Client: The target is methylated-DNA--protein-cysteine methyltransferase from Alteromonadaceae: MADKQTQFKQLSNIQSSNINNAPWPLQNEAVDVGEYVSQIHTPQGYIQMHANANAITRIGFADTSISEKLNPISELAKRQMLAYLMGNLKQFNLPLAPKGTGFQQSVWQQLLKIAHGQNASYSQIATAINNPKACRAVGAANGKNPIAIVIPCHRIIGANGSLTGYAGGLPRKSFLLSVER

The starting design is a 65-residue minibinder: MDYDKISKEDTNAWVKEWMRLTAEDIAERRKENPDPEKVARIKKEERDVGDKWQKKYNKAYFPDE

How does it sit on the target?

Consultant: It has an N-terminal loop and two helices, but no reliable placement. Every structure and outcome we discuss is computed rather than measured. Each variant is built on the best design so far, the baseline, and compared with it.

Client: Does Q54→L, in helix 2, leave the binder's affinity intact?

Consultant: No, predicted affinity drops. Leucine replaces a polar amide with hydrocarbon, but neither design docks convincingly, so contacts cannot explain the loss. Q54 stays.

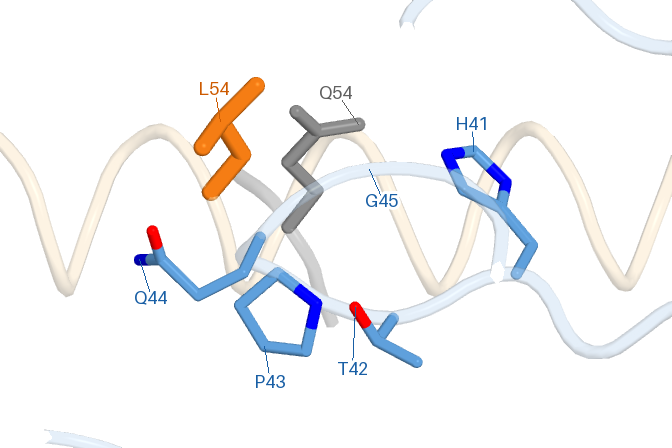
Q54→L near target H41, T42, P43 and Q44, with the old side chain gray, the new one orange and target residues blue. Here and below, any dashes link polar atoms that lie close in one sampled model; some don't hold up in repeat predictions, and the text doesn't count them.

Client: Does the E46→K variant bind less well than the baseline?

Consultant: Yes, it is predicted to bind less well. This helix 2 position turns from negative to positive, though the placement remains too uncertain to name a partner. E46 stays.

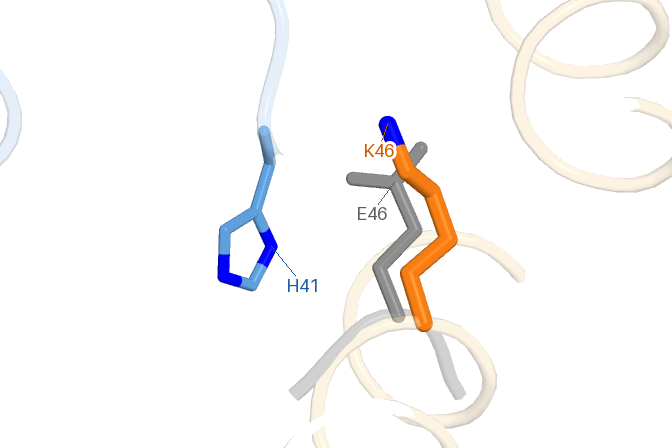
E46→K near target H41, with the old binder laid onto the new pose.

Client: Tell me whether the variant with T22→E and G50→T gains or loses affinity.

Consultant: It loses predicted affinity. Helix 1 acquires a charge at 22 and helix 2 a branched side chain at 50. There is still no dependable pose, and neither substitution can be blamed alone. Both are dropped.

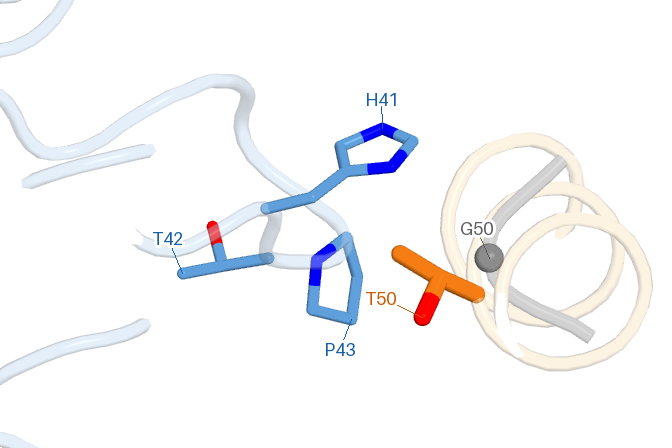
G50→T near target H41, T42 and P43, with the old binder superimposed on the new pose.

Client: Does A23→D, in helix 1, leave affinity intact?

Consultant: Predicted affinity actually increases. The binder now takes a defined position, with its D23 forming a salt bridge to target R79. Alanine cannot pair with arginine this way, so the new charge plausibly helps locate the helix. D23 joins the baseline.

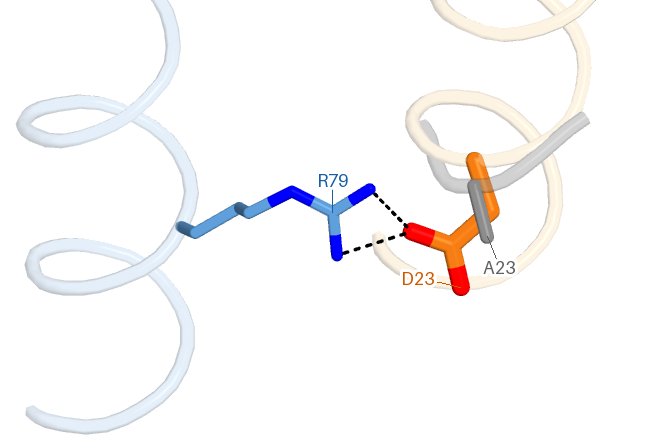
A23→D beside target R79.

Client: Does the D4→N variant bind less well than that baseline?

Consultant: No, it is predicted to bind far better. In the binder's loop, D4 has no consistent partner. N4 rests against target S174 and F175, with a backbone hydrogen bond to S174 and another hydrogen bond to S178. Binder Y3 also moves from target S174 to L163 and L170. A neutral amide is probably easier to tuck against this helix than a carboxylate. N4 is carried forward.

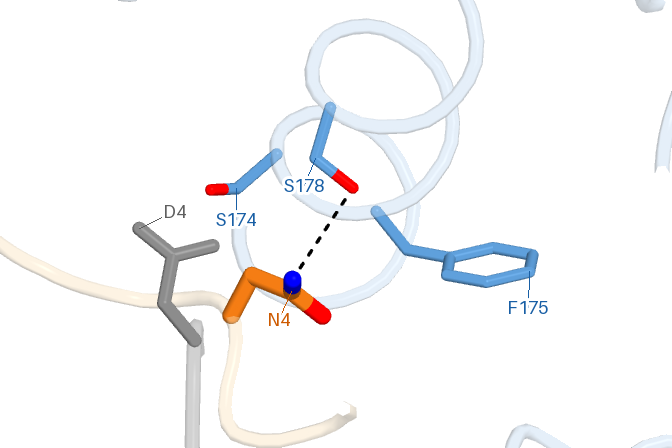
D4→N with target S174, F175 and S178, the old binder overlaid on the new pose.

Client: Does the W14→F variant gain or lose affinity?

Consultant: Neither; predicted affinity is about the same. W14, in helix 1, lies against target I40, T42, P43 and L85, while the smaller phenylalanine makes no lasting contact. Binder N4 also loses target S174 and F175. Binder W53 settles against target T42 and P43, which may compensate. The baseline keeps W14.

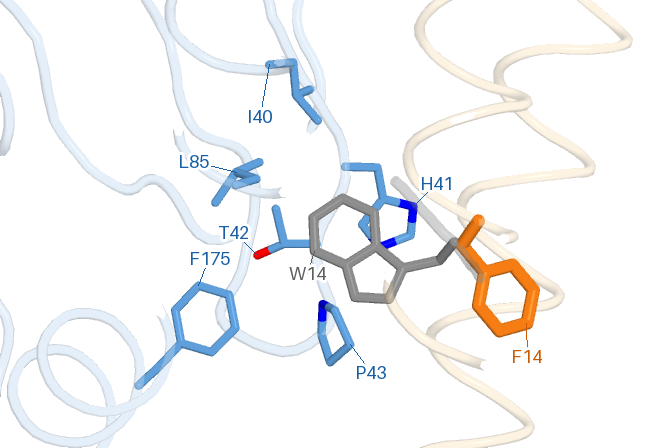
W14→F among target I40, T42, P43 and L85.

Client: Does Y57→F, in helix 2, leave affinity intact?

Consultant: No, predicted affinity drops sharply. Either ring touches target P43, so local contacts do not reveal why the hydroxyl matters. Elsewhere, binder Y3 trades target L163 and L170 for Q44 and F175, and binder N4 loses its backbone hydrogen bond to target S174. That rearrangement may contribute. Y57 stays.

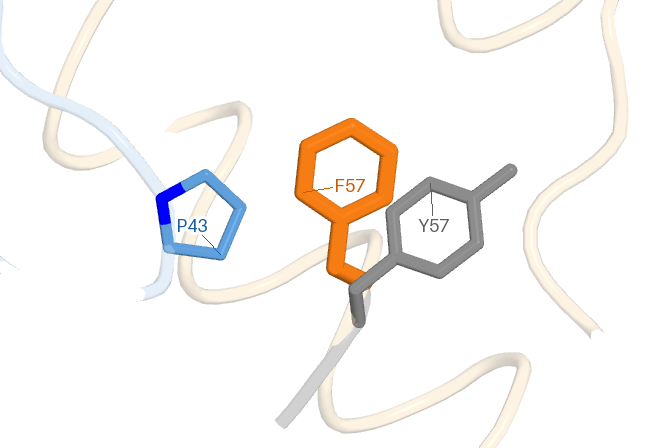
Y57→F beside target P43, with the old binder laid onto the new pose.

Client: Does the E46→R variant bind less well than the baseline?

Consultant: Yes, far less well in the prediction. Binder E46 forms a salt bridge with target K78, despite lying near the like-charged target E68. With arginine, the binder has no reliable placement. Both lysine and arginine do badly here, suggesting that a positive charge near K78 is unwelcome. E46 stays.

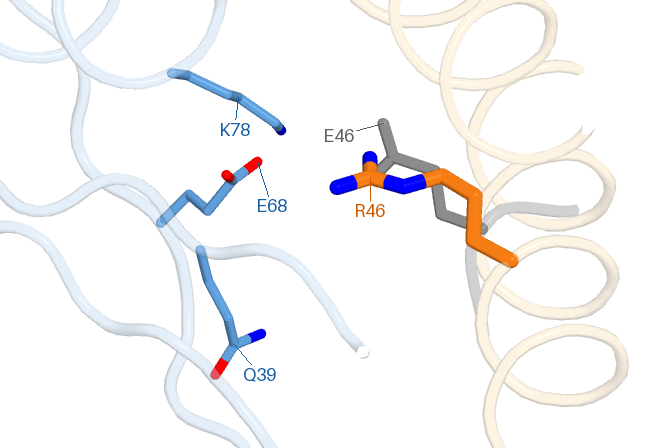
E46→R with target Q39, E68 and K78.

Client: Tell me whether V15→A with W18→Y gains or loses affinity.

Consultant: Neither; computed affinity is essentially unchanged. Both sit in helix 1. V15 touches target L82, L85 and M86, whereas alanine reaches only M86. Tyrosine keeps W18's packing against target I40, H41 and L82 and its hydrogen bond to the H41 backbone, but loses K78. Binder N12 leaves target M86, while binder W14 gains target H41 and L82, perhaps offsetting the losses. Neither substitution is kept.

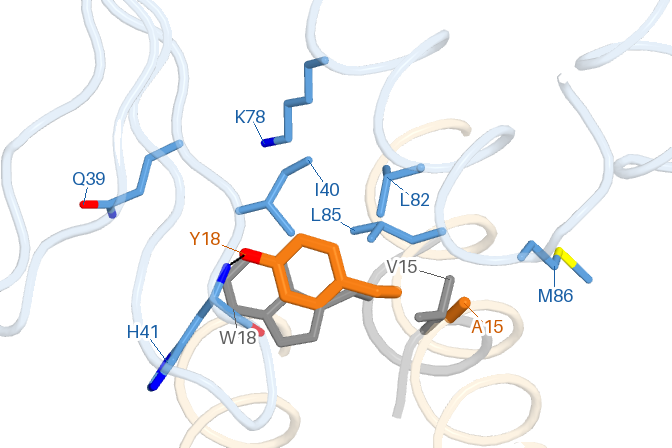
W18→Y and V15→A with target I40, H41, K78, L82, L85 and M86.

Client: Do N4→T and W53→I together leave affinity intact?

Consultant: No, modelled affinity drops, and the binder sits differently. T4 touches target S178 and R181 but lacks N4's hydrogen bonds. In helix 2, W53 only grazes target P43, whereas I53 meets target L82. The lost hydrogen bonds may matter, but the two effects cannot be separated. Both substitutions are dropped.

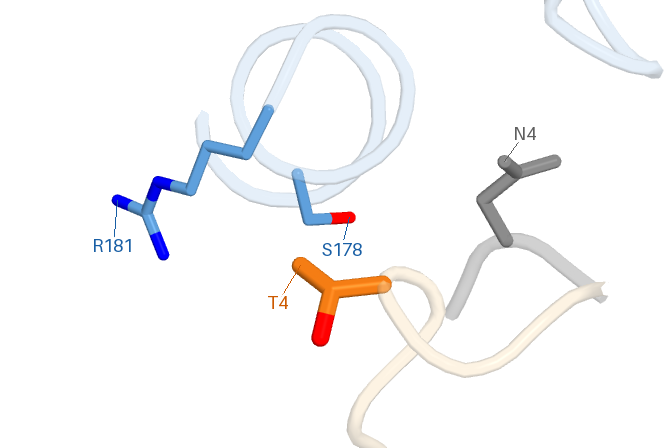
N4→T with target S178 and R181, the old binder overlaid on the new pose.

Client: Does the variant with N12→K and R30→H, both in helix 1, bind less well than the baseline?

Consultant: No, it is predicted to bind better. Binder position 12 touches target M86 either way. R30 forms a salt bridge with target E75 but also lies near the positive target R79. H30 packs against E75 and hydrogen-bonds to it. A mostly neutral histidine may ease the repulsion, though neither substitution is tested alone. Both enter the baseline.

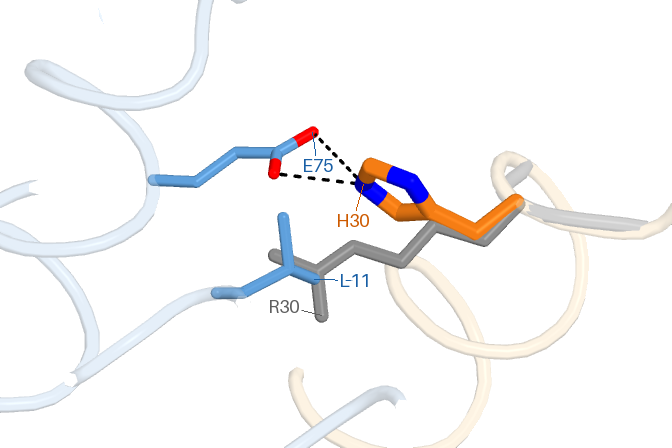
R30→H with target L11 and E75, the old binder superimposed on the new pose.

Client: Does the K16→L variant gain or lose affinity?

Consultant: Neither; expected affinity is about level. K16, in helix 1, just brushes target M86, and leucine packs against it. Leucine suits methionine chemically, but this extra contact appears to add little. K16 stays.

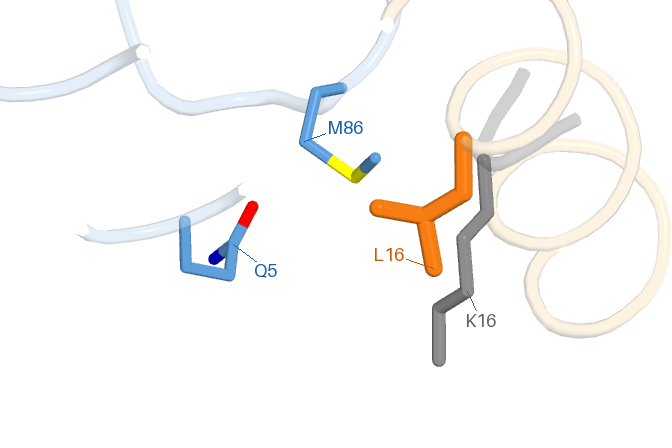
K16→L near target Q5 and M86.

Client: Do I6→Y and Q54→D leave affinity intact?

Consultant: No, predicted affinity falls steeply. In the loop, I6 nestles against target P43, Q44 and F175, while tyrosine finds no stable contact. Binder N4 loses target S174, and binder T11 loses target F175. D54 keeps glutamine's hydrogen bond to target H41 and adds packing there. The ring may be too bulky for the loop's site, but the new charge at 54 could also contribute. Neither is kept.

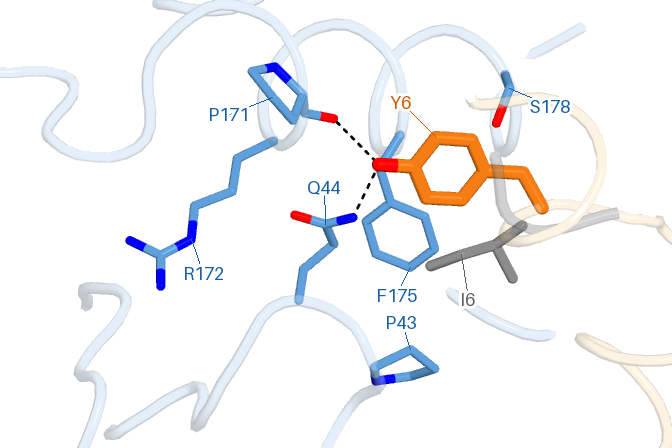
I6→Y with target P43, Q44, P171 and F175.

Client: Does the D2→S variant bind less well than the baseline?

Consultant: Yes, predicted binding is weaker. D2, in the loop, only skims target S174, and serine has no regular partner. Binder N4 loses target S174 and F175, so D2 may help position the loop. The same losses are tolerated with W14→F, however, so they are not a full explanation. D2 stays.

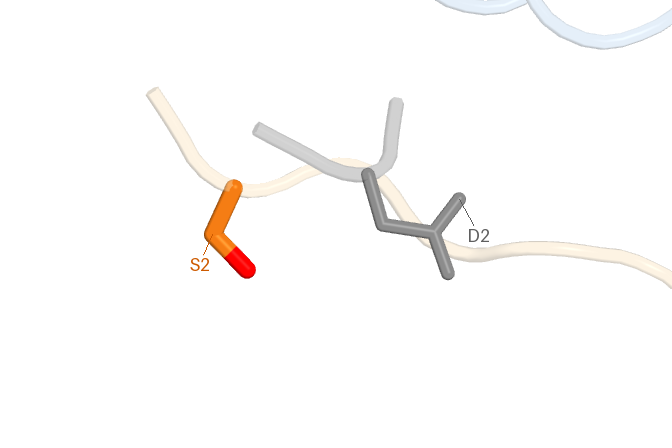
D2→S with the old binder laid onto the new pose and no target residue close enough to draw.

Client: Tell me whether the W18→Q variant gains or loses affinity.

Consultant: Neither; predicted affinity barely moves. Glutamine gives up the ring's packing but keeps the hydrogen bond to the backbone of target H41. Binder Y57 gains a hydrogen bond and packing with target Q44, while binder I6 loses target Q44 and F175. Tryptophan, tyrosine and glutamine all make the H41 bond, suggesting that it matters more than bulk. W18 stays.

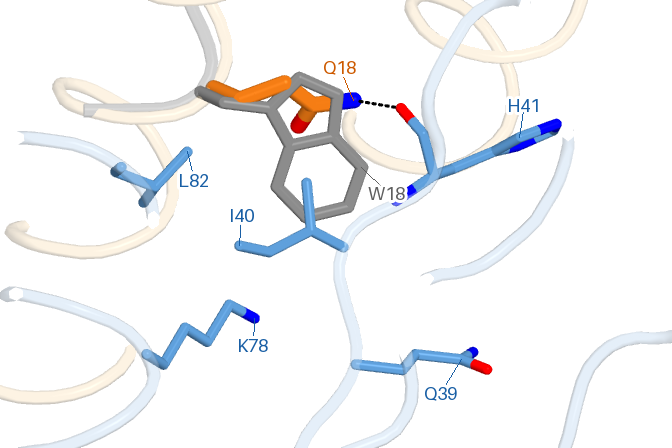
W18→Q among target I40, H41, K78 and L82.

Client: Does K8→N, in helix 1, leave affinity intact?

Consultant: Yes, computed affinity is essentially intact. K8 hydrogen-bonds to the backbone of target S178 and R181, and the shorter asparagine holds neither. Those bonds may be worth little because water can replace them. K8 stays.

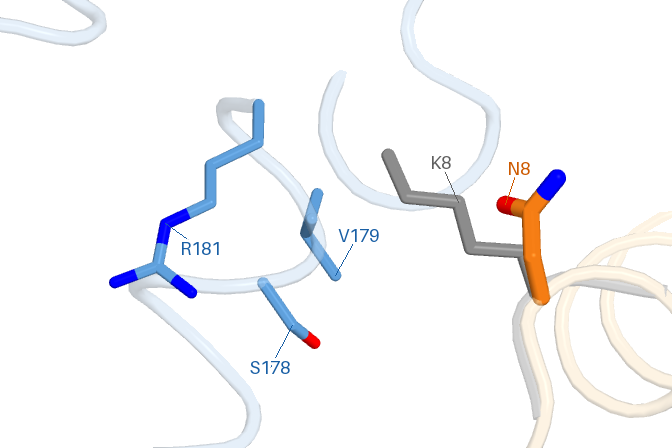
K8→N near target S178, V179 and R181.

Client: Which design is best overall?

Consultant: The one carrying D4→N, N12→K, A23→D and R30→H: MDYNKISKEDTKAWVKEWMRLTDEDIAERHKENPDPEKVARIKKEERDVGDKWQKKYNKAYFPDE

It has a confidently modelled interface and is predicted to bind far better than the starting design.

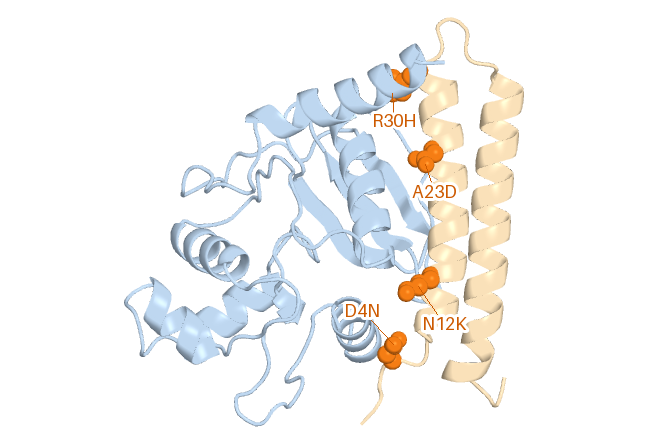
The final complex, with the target pale blue, the binder pale orange and side chains that differ from the start as orange spheres.

Client: So what does this target want from a binder?

Consultant: The predictions favor a loop lying against the target helix around S174 and F175. Asparagine at binder position 4 gives the clearest gain, flanked by Y3 on target L163 and L170 and by I6 on target P43, Q44 and F175.

Along helix 1, the binder's hydrophobic W14, V15, W18 and M19 cover the target patch around I40, L82, L85 and M86. Smaller side chains are tolerated at 14, 15 and 18, with a hydrogen-bond donor common to every residue tried at 18. Extra packing at 16 and the hydrogen bonds from 8 seem to matter little.

The predictions also favor acidic side chains at binder 23 and 46, facing target R79 and K78, along with tyrosine at binder 57 and the K12 and H30 pair. They disfavor a positive charge at 46, phenylalanine at 57, serine at 2 and, in the starting design, leucine at 54. Three further changes are disfavored, but only tested as pairs: T22→E with G50→T, N4→T with W53→I, and I6→Y with Q54→D.